Interviewer: The target is small ribosomal subunit protein uS10 from Mycoplasma pneumoniae: MNAANAVKYPELKIKLESYDSTLLDLTTKKIVEVVKGVDVKIKGPLPLPTKKEVITIIRSPHVDKASREQFEKNRHKRLMILVDVNQGAIDSLKRIKIPVGVTLRFSK

The starting binder is: DNYSEKQIYDLFKYQQDKMEYYEDEFIEGVHDEESYKKAMRAQSERVINLAAKRFKKISKKDVRRLHKIFMAQNQ

Structure prediction before any mutation:
Amino acid sequence: MNAANAVKYPELKIKLESYDSTLLDLTTKKIVEVVKGVDVKIKGPLPLPTKKEVITIIRSPHVDKASREQFEKNRHKRLMILVDVNQGAIDSLKRIKIPVGVTLRFSK
Amino acid sequence: DNYSEKQIYDLFKYQQDKMEYYEDEFIEGVHDEESYKKAMRAQSERVINLAAKRFKKISKKDVRRLHKIFMAQNQ
């Protein structure tokens, strides 16, 4: 009997955020692959509401009256739920290199 | 009277920004896809009801239509 396989968290939630949805989805795939190597069940990824940030640039030297520039910045979010998490799974997850631009947080 | 639509969208944005503040509480109640969908629908209905109550000149049906457009832009 290996003590490292004892369930430490019946449920562990992971929240990921990024302005780059492609990078975010690649990161969720990496987490799934790591989890496949341990005896843990996974639910998700579930999309959380995107935060939409709009920046309007009103003037440039060549702007005519009909032209306005708006820039949208969308912060994408994903929720993943891990079931029956042991310490080995936690240690493996902590070793994952998270790309620049992705924020990862554990939640209950 | 089209002034209400901008005010309604401002309310939607305020409520969405406020949801980010309470997101951890939202996540605490989510355990699977079914509870996720239920929580998301409940939150949308709360926002629609608030807007319909606040803006007398627009029907709840039209508020729901505007909210659907707002959410599509947010996806």
């Amino acid at each position: 009997m290996n003590a490292a396989n004892a369930v430490k968290y019946p449920e562990l939630k992971i929240k990921l955020e990024s302005y780059d949805s492609t990078l975010l989805d690649l990161t969720t795939k990496k987490i799934v692959e790591v989890v496949k190597g341990v005896d843990v069940k996974i639910k998700g990824p579930l999309p959380l509401p995107t935060k939409k940030e709009v920046i309007t640039i009103i003037r440039s030297p060549h702007v005519d009256k009909a032209s306005r520039e708006q820039f949208e910045k969308n912060r994408h979010k994903r929720l993943m739920i891990l079931v029956d998490v042991n310490q080995g799974a936690i240690d493996s997850l902590k070793r994952i290199k998270i790309p620049v631009g992705v924020t990862l947080r554990f939640s209950k | 009277d089209n002034y209400s639509e901008k005010q309604i969208y401002d309310l939607f944005k305020y409520q969405q920004d406020k949801m980010e503040y309470y997101e951890d509480e939202f996540i605490e109640g989510v355990h699977d896809e079914e509870s996720y969908k239920k929580a998301m629908r409940a939150q949308s209905e709360r926002v629609i009801n608030l807007a319909a109550k606040r803006f007398k000149k627009i029907s709840k049906k039209d508020v729901r239509r505007l909210h659907k457009i707002f959410m599509a832009q947010n996806q």

Designer: All structures and effects on binding here are computed estimates, and none has been tested by experiment.

Interviewer: What happens in the first round, with E20D+G29K+Q43L?

Designer: The modelled interface improves greatly, and this becomes the working design. In helix 1, the shorter D20 keeps salt bridges to target K51 and K77 but loses the one to R75. Binder Q16 gains packing against target K51 and K52. Neither K29 nor L43 touches the target consistently, so the contacts hardly explain the gain. Both may stabilize their helices, particularly lysine replacing a flexible glycine.

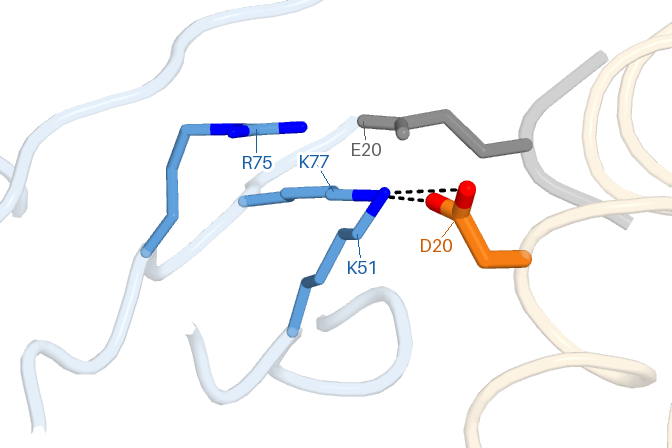
E20D is shown with the old side chain gray, the new one orange, and target K51, R75 and K77 blue. Only one of the repeated predictions is pictured each time, with dashes for its possible hydrogen bonds; the discussion ignores those that don't recur across predictions.

Interviewer: What about Q16W+D24W+M40V?

Designer: The modelled interface deteriorates sharply, so these are dropped. Binder Q16 normally hydrogen-bonds to the target backbone at T50 and K52, while M40, in helix 2, rests on target P49. The variant cannot be placed reliably. Two bulky tryptophans may crowd helix 1's binding face, but no single change can be blamed.

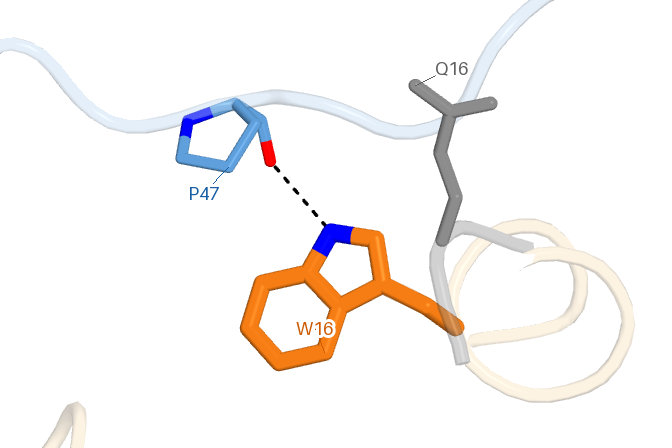
Q16W appears with target P47, the old binder overlaid on the new pose.

Interviewer: And D20E+R54K?

Designer: The modelled interface is essentially unchanged, and the working design stays. The longer glutamate reaches target R75 as well as K51 and K77, while binder position 54 makes no lasting contact either way. Either acid seems to suit this basic patch, which suggests the first round's gain comes from G29K or Q43L.

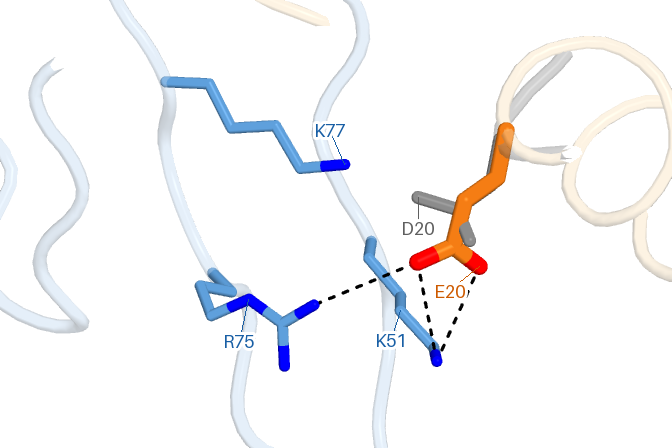
D20E is shown with target K51, R75 and K77.

Interviewer: How does Q15I+D20E fare?

Designer: The modelled interface improves slightly, and both changes are carried forward. E20 again bridges all three basic target residues. Position 15, in helix 1, has no stable contact before or after. Since the previous round adds the same bridge without benefit, I15 may help indirectly, though it is never tried alone.

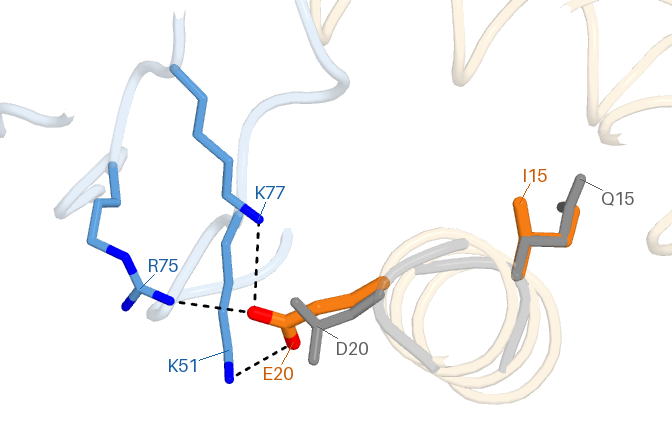
D20E and Q15I appear with target K51, R75 and K77, the old binder overlaid on the new pose.

Interviewer: What does M19T+E20W+N74W do?

Designer: The modelled interface deteriorates, and none is kept. T19 sits against target P49, and W20 lies against target K51, R75 and K77 but cannot pair with their charges. In helix 3, W74 trades hydrogen bonds with target T50 for packing along P47 to P49 and a bond to L48's backbone. The added packing probably fails to repay the lost polar contacts.

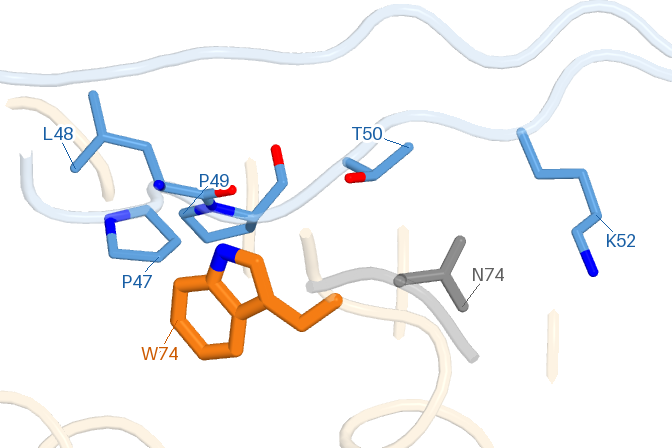
N74W is shown with target P47, L48, P49, T50 and K52.

Interviewer: And Q16E+E20W?

Designer: Here too the modelled interface deteriorates, so the working design stands. E16 preserves glutamine's packing on target K51 and K52 and its bond to K52's backbone. W20 merely leans on target K51, giving up three salt bridges. Both variants containing W20 fare worse, making the missing acid the likeliest cause.

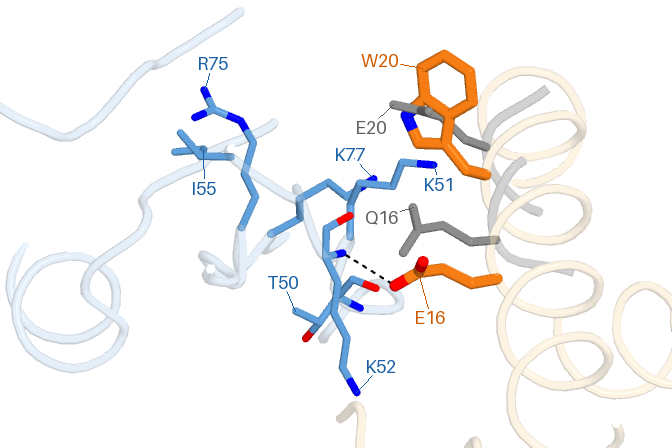
Q16E and E20W appear with target K51, K52, R75 and K77.

Interviewer: What comes of E5F+I27D+Q75I?

Designer: The modelled interface deteriorates greatly, and the set is discarded. In helix 1, D27 keeps the backbone bond to target K13 and gains a salt bridge to K15, but loses isoleucine's contact with L79. F5 only grazes the target, and terminal I75 settles against target P47 to P49. Binder E20 also loses its bridge to target R75. Putting a charge beside a hydrophobic patch is plausibly costly, although the three changes aren't separated.

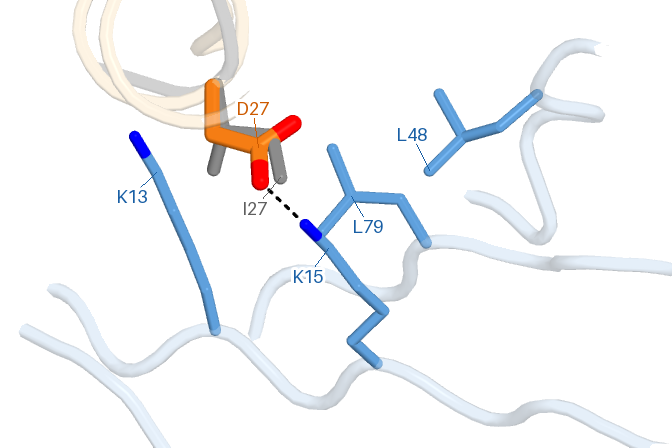
I27D is shown with target K13, K15, L48 and L79.

Interviewer: How about Q16N+Y21E?

Designer: The modelled interface holds about level, and neither change is adopted. Asparagine, a shorter amide, still lies against target K51 and K52, bonds to K52's backbone, and also touches I55. Binder position 21 has no regular partner on the target either way. Position 16 appears to accept both amides.

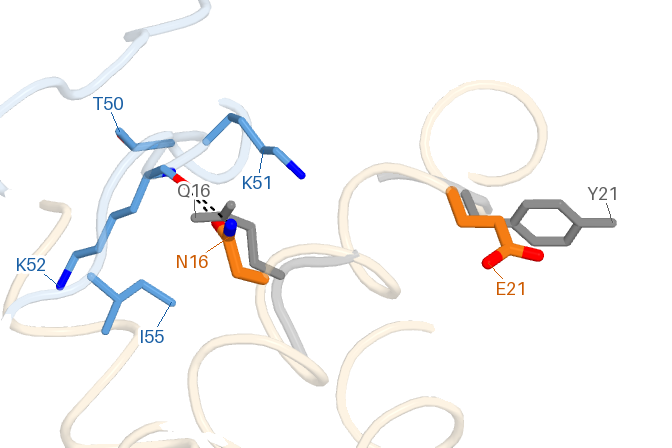
Q16N and Y21E appear with target T50, K51, K52 and I55.

Interviewer: What follows from F26M+R54K?

Designer: There is little difference in the modelled interface, so the working design remains. F26, in helix 1, rests on target L48, whereas methionine only brushes it. Binder K54 again contributes no persistent contact. Binder E23 now meets target L48, so the ring's contact may be dispensable or compensated.

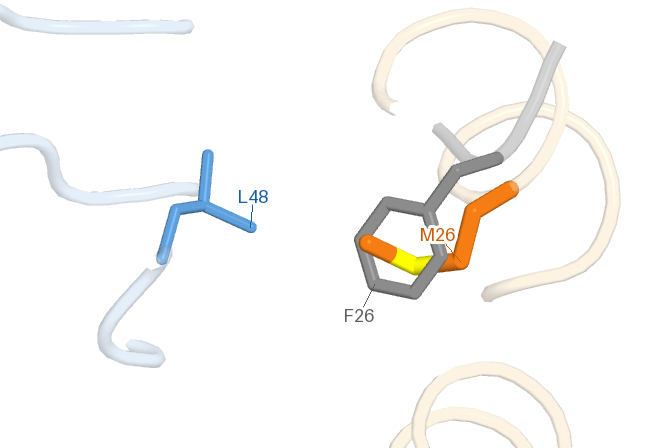
F26M is shown with target L48.

Interviewer: And N2D+F12Y?

Designer: The modelled interface deteriorates, and both are left behind. Neither position, in the opening loop and helix 1 respectively, holds a contact with the target before or after. Binder Q16 does lose its hold on target K51 and K52, which could reflect a shifted helix, but there is no direct explanation.

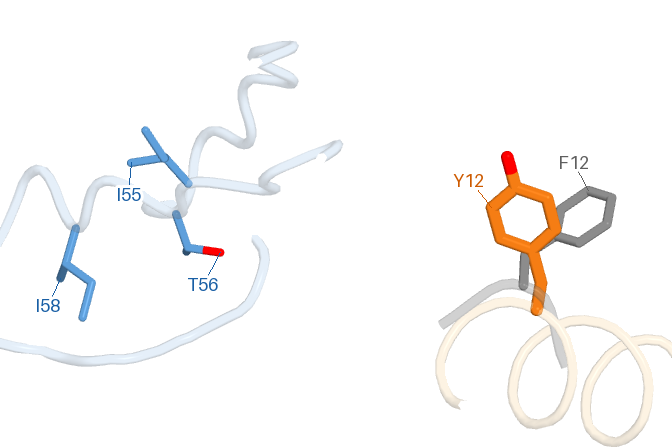
F12Y appears with target I55, T56 and I58.

Interviewer: What is the effect of H31I+L43N?

Designer: This pair makes the modelled interface deteriorate and isn't retained. Loop residue H31 hydrogen-bonds to target E11; isoleucine still touches that acid but has no polar group to offer it. Position 43 remains without a firm target contact, though asparagine favors helices less than leucine and could weaken helix 2. Either change might be responsible.

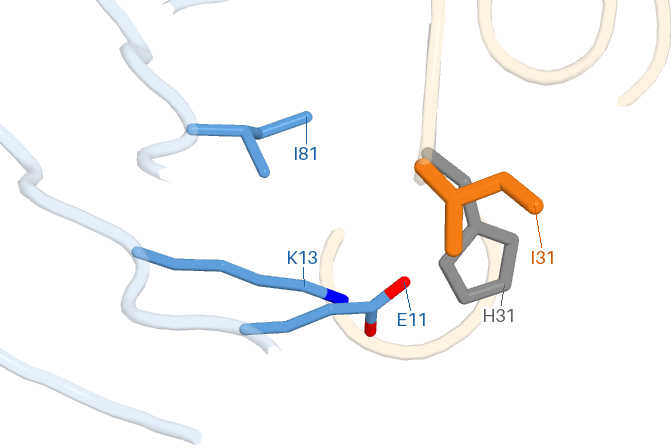
H31I is shown with target E11, K13 and I81.

Interviewer: Where does E28D+A42V lead?

Designer: The modelled interface stays much the same, as does the choice of working design. Binder residue 28 bonds to target K13 through its backbone, which aspartate does too. Position 42, in helix 2, doesn't engage the target consistently with either side chain.

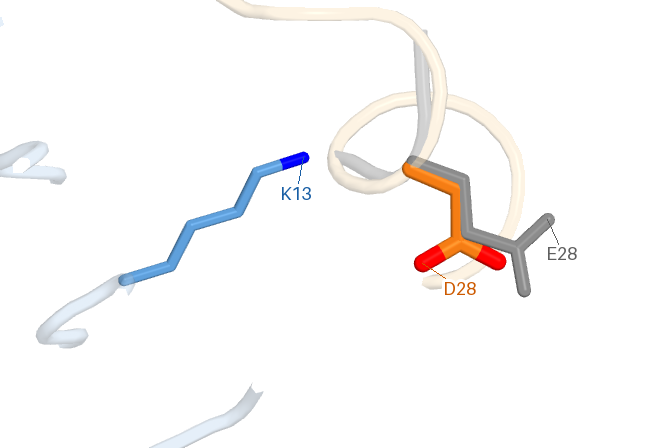
E28D appears with target K13.

Interviewer: What about Q16N+K29H?

Designer: The modelled interface improves a little, and both join the working design. N16 keeps the contacts with target K51 and K52, while H29, like lysine, only skims target K13. Elsewhere, binder D24 gains salt bridges to target K15 and R105, though binder F26 leaves target L48. Those bridges may explain the gain, but neither change can claim it alone.

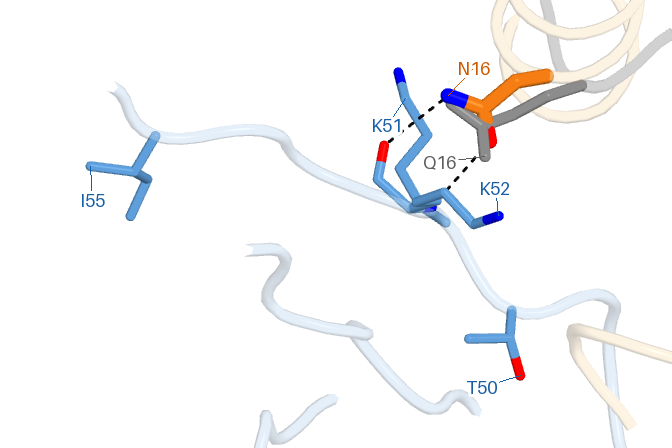
Q16N is shown with target T50, K51, K52 and I55.

Interviewer: And E28D+V30W+Q73W?

Designer: The modelled interface deteriorates severely, so these are set aside. In the loop, W30 spreads over target L46, L79 and I81, and in helix 3, W73 lies on target T50 and K52. However, binder residues 27, 28 and 30 all lose their backbone bonds to target K13. Given that E28D is tolerated alongside A42V, tryptophan's bulk is the likelier cause, perhaps by displacing the loop.

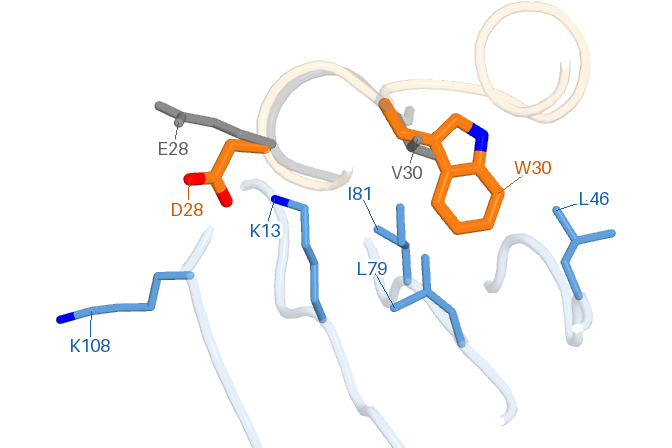
V30W and E28D appear with target K13, L46, L79, I81 and K108.

Interviewer: Which design comes out best overall?

Designer: The one carrying Q15I+Q16N+G29H+Q43L. Its modelled interface is greatly improved over the start and is predicted with confidence. Its sequence is: DNYSEKQIYDLFKYINDKMEYYEDEFIEHVHDEESYKKAMRALSERVINLAAKRFKKISKKDVRRLHKIFMAQNQ

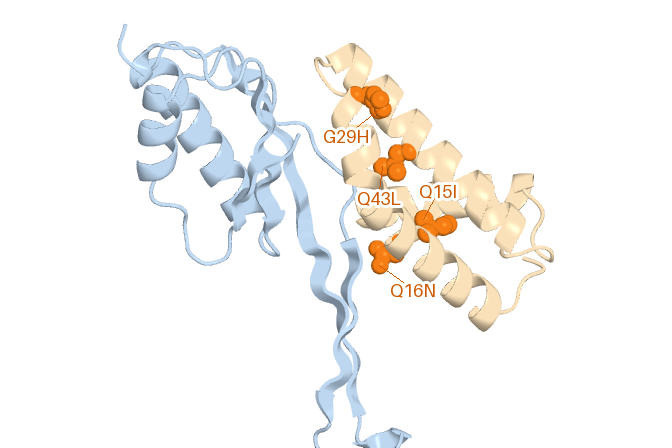
The whole complex shows the target pale blue and the binder pale orange, with side chains that differ from the start as orange spheres.

Interviewer: So what does this target want from a binder?

Designer: The predictions favor an acidic helix facing the target's basic strands. Binder E20 pairs with target K51, R75 and K77, though aspartate also serves. Binder D17, E23 and D24 add bridges to target K51, K15, K77 and R105, and an amide at binder position 16 suits the backbone of target K52.

Beside these charges, binder I27, V30, Y36, M19, M40 and M71 cover target L46 to P49 and L79 with largely nonpolar side chains. Hydrogen bonds join the binder backbone at 27, 28 and 30 to target K13, binder H31 to target E11, and binder N74 to target T50. Residues with little direct contact also seem to matter, with the better designs carrying leucine at 43 and lysine or histidine at 29.

Although the changes come in groups, the predictions argue against losing the acid at 20, putting a charge at 27, or gaining packing with tryptophans at the expense of salt bridges and backbone hydrogen bonds.